Target, a HEAT repeat domain-containing protein from an unclassified Streptomyces (possibly just one domain of it): MRDGDLLPEITRALLSLAEAPDADVRGEAAAALAGSPDRTPAVADALAVLLGEDNQLVRLEAAYGLALRDDPRTAEAIERVGPLGDGFEHDPRVDGLWRWRWRNGNSPGE

Starting binder, a nanobody of 114 residues: QVQLVETGGGLVQPGGSLRLSCTASGFNFGNYLTTWYRQAPGKQRELVAVILRKVGPANYTDSVRGRFTISRDNTKNMVYLQMNSLKPEDTAVYYCNVQNSGSWGQGTQVTVSS

Predicted starting complex, target first:
Amino acid sequence: MRDGDLLPEITRALLSLAEAPDADVRGEAAAALAGSPDRTPAVADALAVLLGEDNQLVRLEAAYGLALRDDPRTAEAIERVGPLGDGFEHDPRVDGLWRWRWRNGNSPGE
Amino acid sequence: QVQLVETGGGLVQPGGSLRLSCTASGFNFGNYLTTWYRQAPGKQRELVAVILRKVGPANYTDSVRGRFTISRDNTKNMVYLQMNSLKPEDTAVYYCNVQNSGSWGQGTQVTVSS
Repeated sequence: MRDGDLLPEITRALLSLAEAPDADVRGEAAAALAGSPDRTPAVADALAVLLGEDNQLVRLEAAYGLALRDDPRTAEAIERVGPLGDGFEHDPRVDGLWRWRWRNGNSPGE
Repeated sequence: QVQLVETGGGLVQPGGSLRLSCTASGFNFGNYLTTWYRQAPGKQRELVAVILRKVGPANYTDSVRGRFTISRDNTKNMVYLQMNSLKPEDTAVYYCNVQNSGSWGQGTQVTVSS
């Protein structure tokens, strides 16, 4: 079975939800878009818009989704997440962002 | 491995209703987006409905909007598709899927007789 042809339809549905008036809906759409196998620019652009959300965890989802795509906005996205408090020491999204930052050579020699 | 089982299909007259059920083993629906798809004879599989993990009904393809309702019961690890006002064009095998599962069930046949 070929499920690659279904991805554009599901992406369109998720992009619509990412623009919903309800912030909780937008946040859940951010999580779904970040985890999507869709690597097209439309998803990355939507994640970048979601970096503007008031909820820090939604910004974290968006930044993580950009990092998974190796998107050039990822460095800015990490800054847009802002300082995380206690409890994120083992968060796989945080680990993913720091691994991205390490691979891209920005940490040690700023 | 994720196993998805669709049930509730059958033969129904135009205008009738059916309720499809999707169960999963080896996977929790509550952490992932869940979708219903369908494939009619001679056609490509198409999206029917999508539901987000924490909120109510999400989105539908235009051809079923207002007639179908996707819902979820995370305590039973089940997702449902309520299909009302069925049309012959809804005749298809219906499949549920979860984002990132990579697995498909056998589907459940819905036949709307003309």

The site is mostly helical, taking in target residues from D5 to L17 and from D24 to G35, along with M1, D3, S36 and P37 in loops. It mixes hydrophobic side chains (I10, L14, L17, V25) with acidic ones (D3, E9, D24, E28).

All structures and binding effects here are computed, not measured. Residues are numbered sequentially along each chain, with no antibody numbering scheme. Each mutant is built on, and compared with, the best design so far: the incumbent.

## Mutant 1: T34M + V55T

The binder's T34 is in CDR1 and V55 in CDR2. Neither has contacts to describe, since the starting design cannot be placed on the target with confidence.

The pair is predicted to be helpful and becomes the incumbent. T55 packs against the target's E28 and hydrogen bonds to it, while M34 finds no consistent partner. Threonine offers a hydroxyl that valine lacks, which may matter, but the two mutations cannot be judged separately.

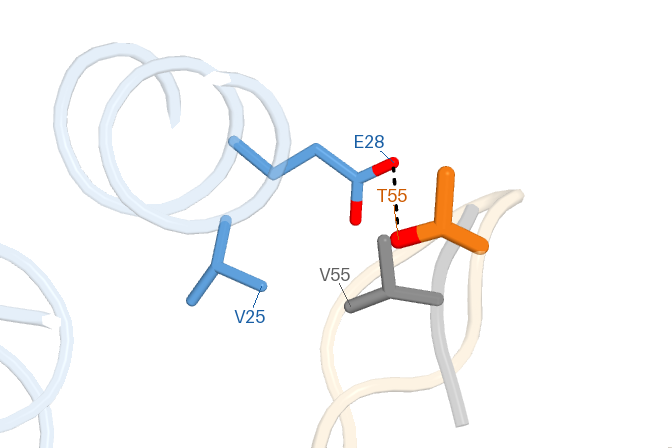
V55T beside target V25 and E28, with the old side chain in gray, the new one in orange and target residues in blue. Throughout, dashed lines are the polar contacts of just the one model drawn; the text goes by what most predictions agree on, which may be fewer bonds.

## Mutant 2: G102D

G102, in the binder's CDR3, only grazes the target's D3.

The predicted effect is positive, and D102 is carried forward. It makes no lasting contact with the target, so the interface offers no explanation for the gain.

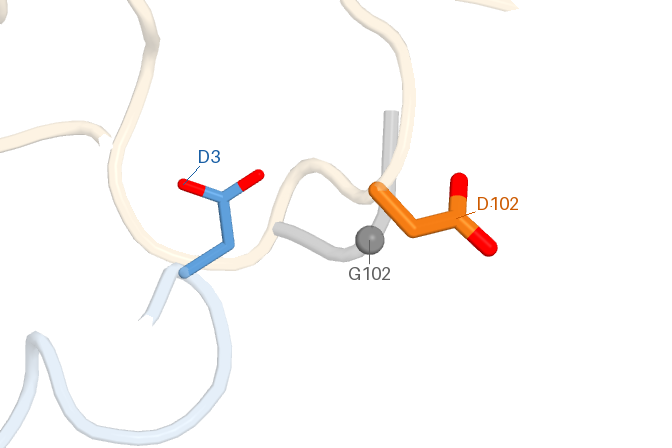
G102D and the target's D3.

## Mutant 3: L33T

The binder's L33, in CDR1, packs against L14 of the target.

Threonine is predicted to be harmless but no improvement, so leucine stays. T33 just brushes target A32, and the binder's Q99 gains a hydrogen bond to the A32 backbone. Either the L14 contact is worth little or the new bond makes up for it.

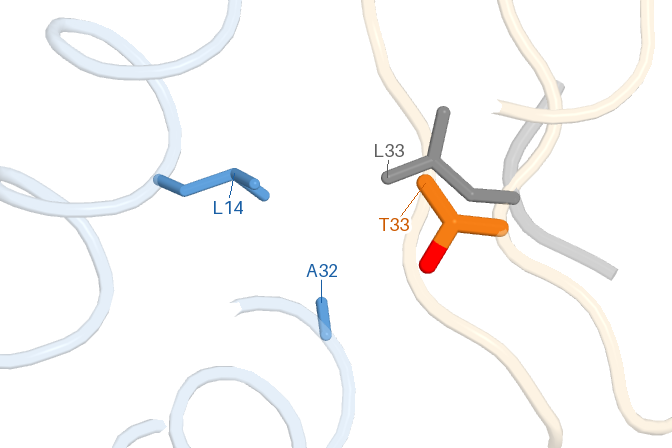
L33T with target residues L14 and A32.

## Mutant 4: R53Y

R53, in the binder's CDR2, forms a salt bridge with target E28.

The mutation is predicted to destabilize the complex and is dropped. Y53 makes only glancing contact with target E28 and A31. The binder's K54 now packs on E28, but its L52 loses target A29. Removing a positive charge beside a glutamate is a plausible cause.

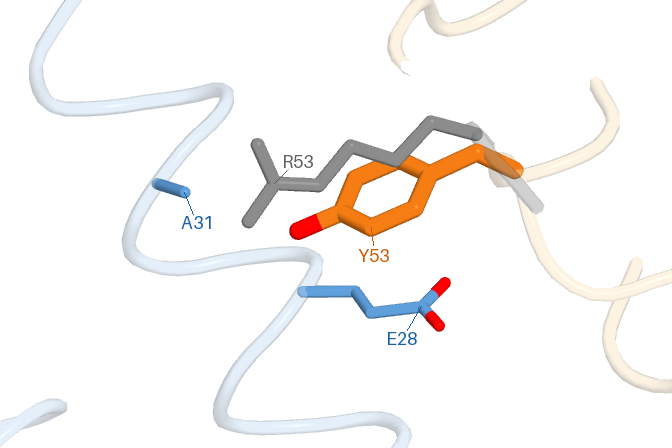
R53Y with target residues E28 and A31.

## Mutant 5: P57L + A58I

In the binder's CDR2, P57 rests on target V25, and A58 is at the edge of contact with target L17.

The predicted effect is strongly negative: the nanobody no longer has a reliable placement, and the incumbent stands. Both replacements add bulk, which this stretch may be unable to accommodate, though either could be responsible.

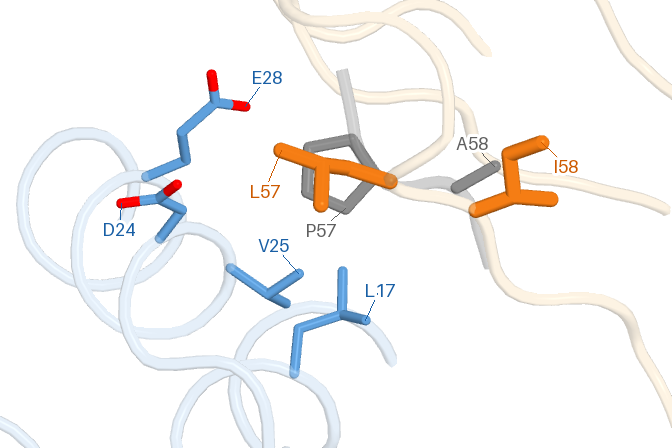
P57L + A58I near target L17, D24, V25 and E28.

## Mutant 6: N59K

The binder's N59, also in CDR2, hydrogen bonds to the backbone of target A13 and packs against A13 and L17.

Lysine is predicted to be harmful, so N59 remains. K59 keeps only the A13 packing, and the binder shifts. Its R53 and K54 gain backbone hydrogen bonds to target E28, and its L52 trades L17 and A29 for V25, while P57 loses V25. Asparagine's short amide probably anchors the loop in a way that a long, flexible lysine cannot.

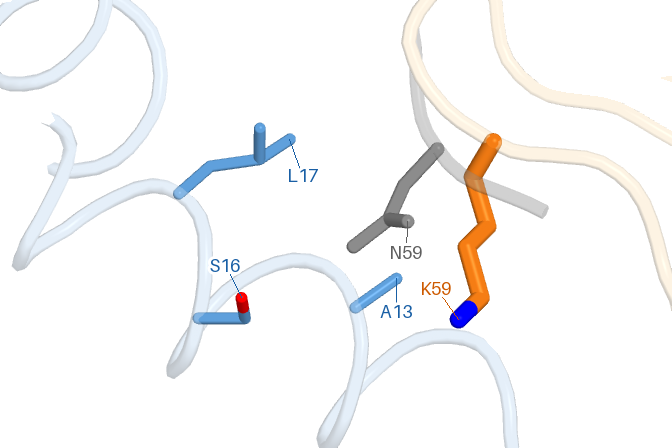
N59K with target residues A13, S16 and L17.

## Mutant 7: P57A + Q99L

The binder's P57 lies against target V25, while Q99 in CDR3 skims target A32 and S36.

Together these mutations are predicted to stabilize the complex, and both join the incumbent. A57 still packs on V25, and L99 reaches target I10. The binder's T55 adds packing on D24 and V25, and K54 gains a backbone hydrogen bond to E28, although L52 lets go of A29. Leucine is a natural partner for isoleucine, and losing proline may let CDR2 settle; either could account for the gain.

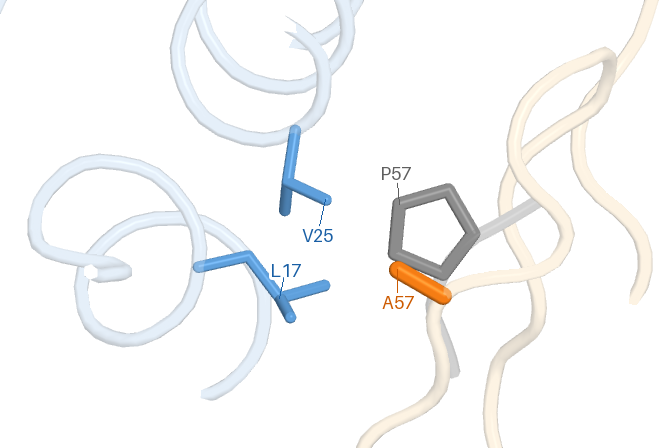
P57A with target residues L17 and V25.

## Mutant 8: N59P

The binder's N59 still has its hydrogen bond to the target's A13 backbone and its packing on A13 and L17.

Proline is predicted to be very harmful and is rejected. P59 preserves the packing but cannot donate a hydrogen bond, and its ring constrains the backbone. Elsewhere, the binder's Y37 loses target I10 and T55 loses its packing on E28. Both replacements for N59 forfeit the bond to A13, suggesting that it matters.

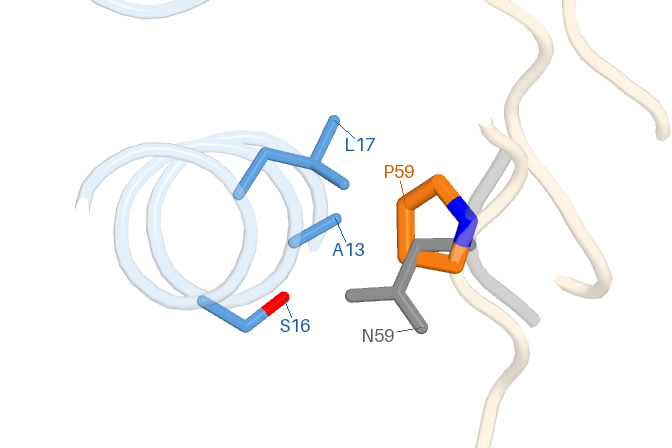
N59P with target residues A13, S16 and L17.

## Mutant 9: L52G + L99V

L52 in the binder's CDR2 packs against target L17 and E28, and L99 against target I10.

The predicted effect is negative, leaving the incumbent in place. V99 still reaches I10, but G52 hardly meets E28 and has no side chain for L17. Other contacts reshuffle: the binder's V50 picks up I10 as Y37 loses it, and the backbone bond to E28 passes from K54 to R53. Lost packing at position 52 is a likely cause, though V99 may contribute.

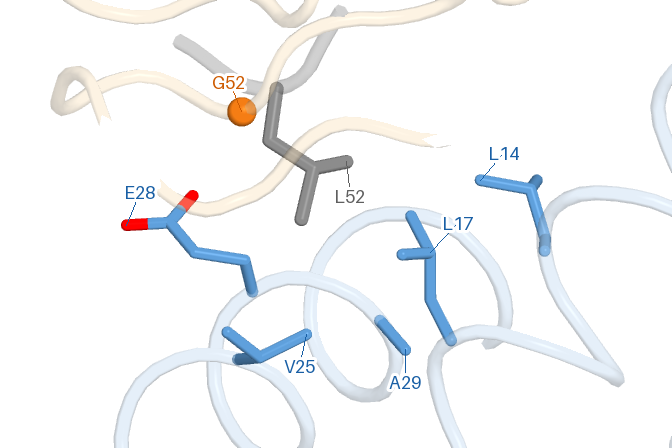
L52G among target L14, L17, V25, E28 and A29.

## Mutant 10: L52I + R53Y

The binder's L52 sits against target L17 and E28. In this incumbent, R53 has only a faint contact with E28.

This pair is predicted to destabilize the complex severely and is discarded. Yet I52 and Y53 touch the same residues as their predecessors, and the binder's L33 gains packing on target L14. The contacts do not explain the drop, although R53Y was also unfavorable alone.

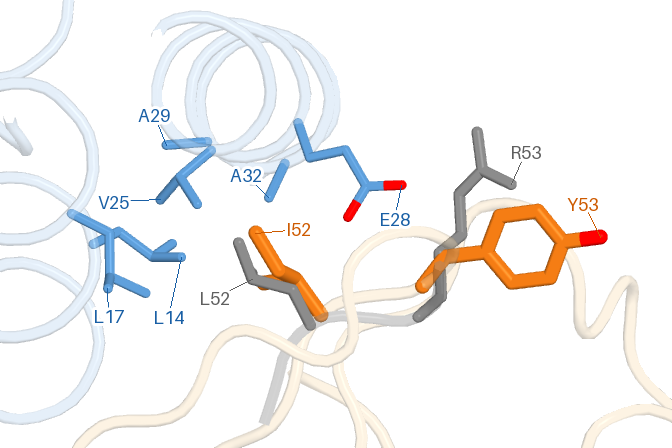
L52I + R53Y with target L14, L17, V25, E28, A29 and A32.

## Mutant 11: D102T

The binder's D102 now lies close to target D3, putting two negative charges together.

The predicted effect is neutral, and D102 stays. T102 has no regular partner on the target. The binder's R45 gains a salt bridge to D3 and R53 a backbone hydrogen bond to E28, but these bring no net benefit.

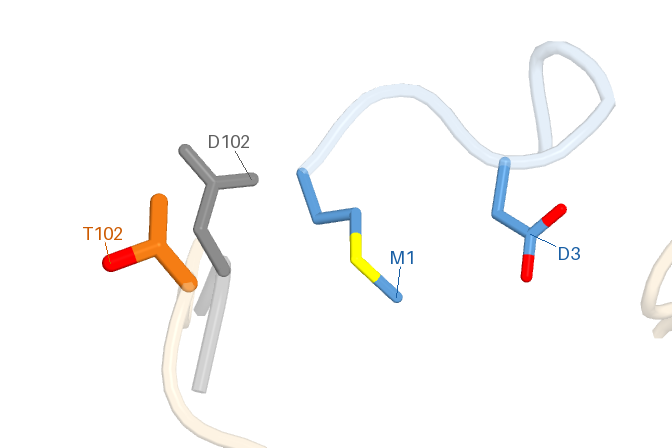
D102T with target residues M1 and D3.

## Mutant 12: D102V

The same binder aspartate, near target D3, is replaced with a hydrophobic residue.

Valine is predicted to be harmless, and the incumbent is unchanged. V102 also stays clear of the target. With three different side chains faring alike, the nearby like charges seem to cost little.

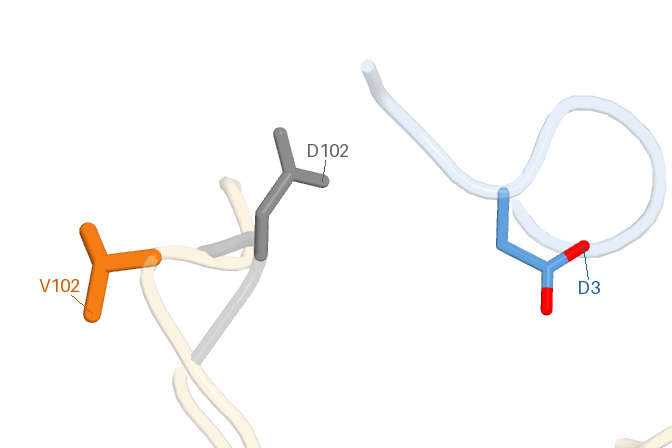
D102V and the target's D3.

## Mutant 13: K54Q

K54, in the binder's CDR2, has a backbone hydrogen bond with target E28.

Glutamine is predicted to be helpful, making this the new incumbent. Q54 keeps the bond. The binder's R53 gains both packing and a backbone hydrogen bond with E28, and L52 extends to target V25. Lysine was forming no salt bridge, so its charge was probably dispensable, and glutamine may let the loop sit more closely.

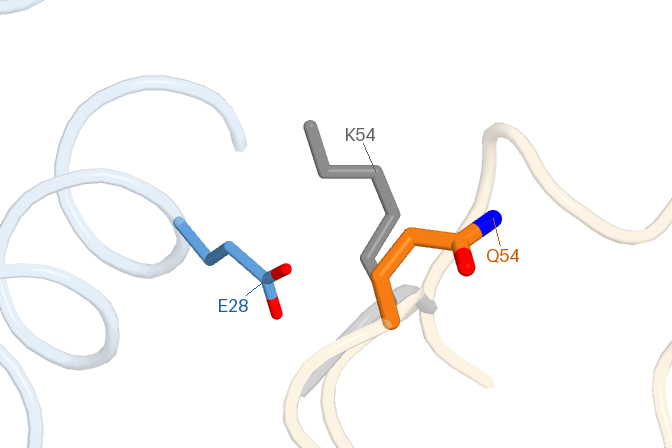
K54Q and the target's E28.

## Mutant 14: A58L

The binder's A58 makes only marginal contact with target L17.

The predicted effect is strongly negative, so alanine is retained. L58 gets no better hold on L17. The binder's N59 loses its hydrogen bond to target A13 and R53 its packing on E28, while R45 picks up L6. Extra bulk probably disturbs the neighboring residues, which would also fit the result with A58I in mutant 5.

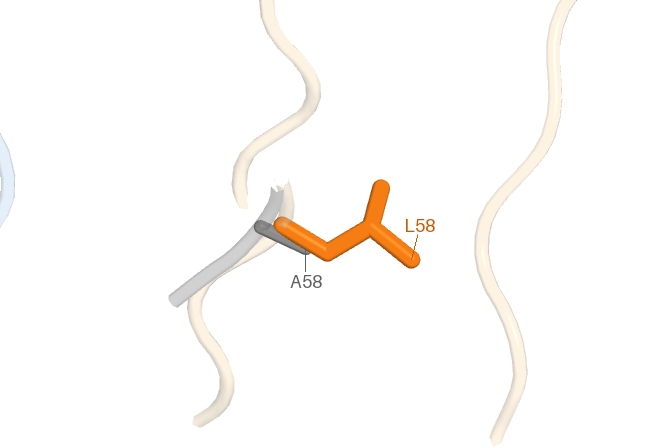
A close-up of A58L, with no target residue near enough to be drawn.

## Mutant 15: N100R

N100, in the binder's CDR3, packs against P37 in a target loop.

Arginine is predicted to make little difference and is not adopted. R100 keeps the P37 contact and adds a hydrogen bond to the backbone of target G35. The binder's R45 reaches target M1, and its E46 is no longer close to the like-charged E9. Added contacts at this edge apparently count for little.

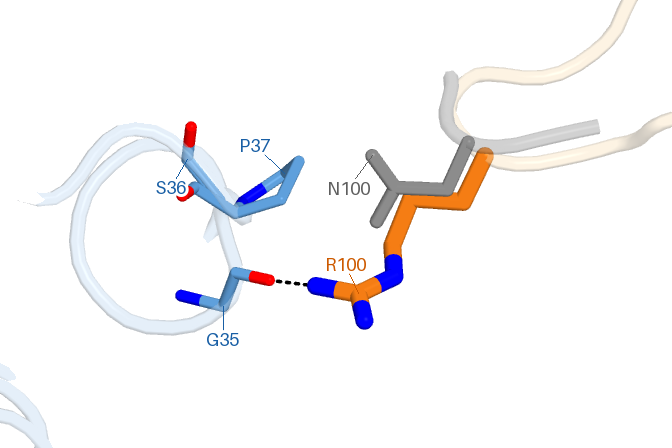
N100R with target residues G35, S36 and P37.

## Mutant 16: L52I

The binder's L52 now packs against target L17, V25 and E28.

Even this conservative swap is predicted to be very harmful, and L52 stays. I52 holds V25 and E28 but misses L17. The binder's N59 also loses L17, and R53 loses its packing on E28. Isoleucine branches closer to the backbone than leucine, so shape is the likely problem. This mutation could by itself explain mutant 10.

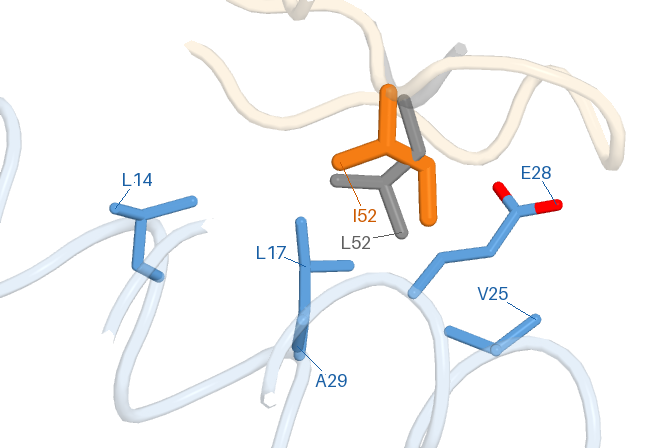
L52I among target L14, L17, V25, E28 and A29.

## Mutant 17: L33V

By now the binder's L33 only brushes target L14 and A32.

Valine is predicted to stabilize the complex and enters the incumbent. V33 retains just a light touch on A32, so no new contact explains the gain. A smaller, still nonpolar side chain may fit better here, given that threonine earlier brought no improvement.

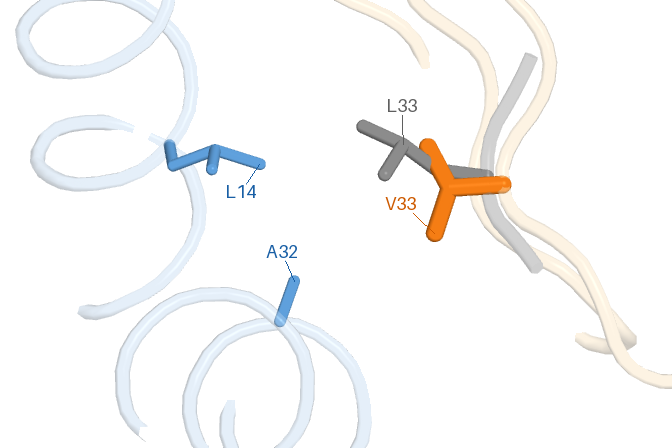
L33V with target residues L14 and A32.

## Mutant 18: V33T + T55A

The binder's V33 grazes target A32. T55 packs on target D24, V25 and E28, and hydrogen bonds to E28 through both side chain and backbone.

The combination is predicted to be harmful and is set aside. T33 grazes A32 as valine did, while A55 keeps only the V25 packing and the backbone bond. Losing the hydroxyl at position 55 is a plausible cause, but V33T may share the blame.

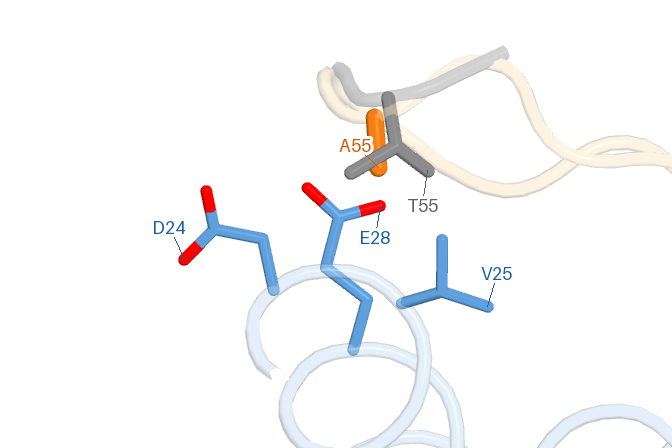
T55A with target residues D24, V25 and E28.

## Mutant 19: A57P + L99N

The binder's A57 packs on target V25, and L99 on target I10.

The predicted effect is strongly negative, and the incumbent holds. P57 still touches V25, but N99 loses steady contact with the target, and the binder's N100 takes up I10. Its L52 slips from V25 to A29, and R53 loses its backbone bond to E28. This roughly reverses mutant 7, again without separating a stiffer CDR2 from a more polar position 99.

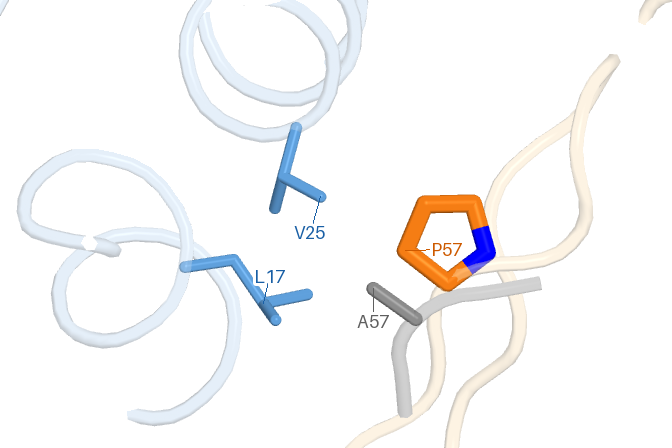
A57P with target residues L17 and V25.

## What this target wants

The best design overall is mutant 17: QVQLVETGGGLVQPGGSLRLSCTASGFNFGNYVMTWYRQAPGKQRELVAVILRQTGAANYTDSVRGRFTISRDNTKNMVYLQMNSLKPEDTAVYYCNVLNSDSWGQGTQVTVSS

It carries L33V + T34M + K54Q + V55T + P57A + Q99L + G102D. It is predicted to bind far better than the start, with a confidently modelled interface.

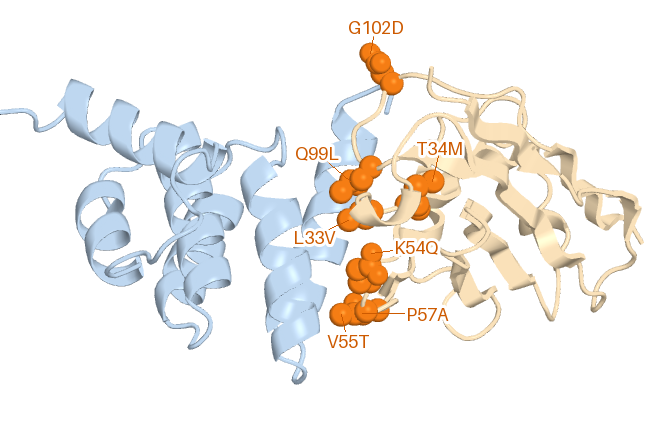
The final complex, with the target in pale blue, the binder in pale orange and side chains that differ from the start as orange spheres.

The predictions favor a binder whose CDR2 fits closely around the target's A13, L17, V25 and E28. That means leucine at binder position 52 to pack on L17, V25 and E28, and asparagine at 59 to hydrogen bond to the A13 backbone. Binder residues 53 to 55 all make backbone hydrogen bonds with E28. Arginine is preferred to tyrosine at 53 and glutamine to lysine at 54, while threonine at 55 adds a side-chain bond. Alanine suits 58 and probably 57, though the evidence for 55 and 57 comes only from paired mutations.

A second patch centers on target I10, which meets the binder's L99 and the framework residues Y37 and L47. A hydrophobic side chain appears favored at 99, again from paired mutations. Y37 also packs on target L6, and L47 has a backbone hydrogen bond with E9; neither framework position was varied. Toward the edges, valine is favored at binder position 33, position 100 accepts asparagine or arginine, and 102 accepts aspartate, threonine or valine.

The changes predicted to do most harm are isoleucine at 52, bulk at 58, proline at 59, and proline at 57 combined with asparagine at 99. Lysine at 59 is also best avoided.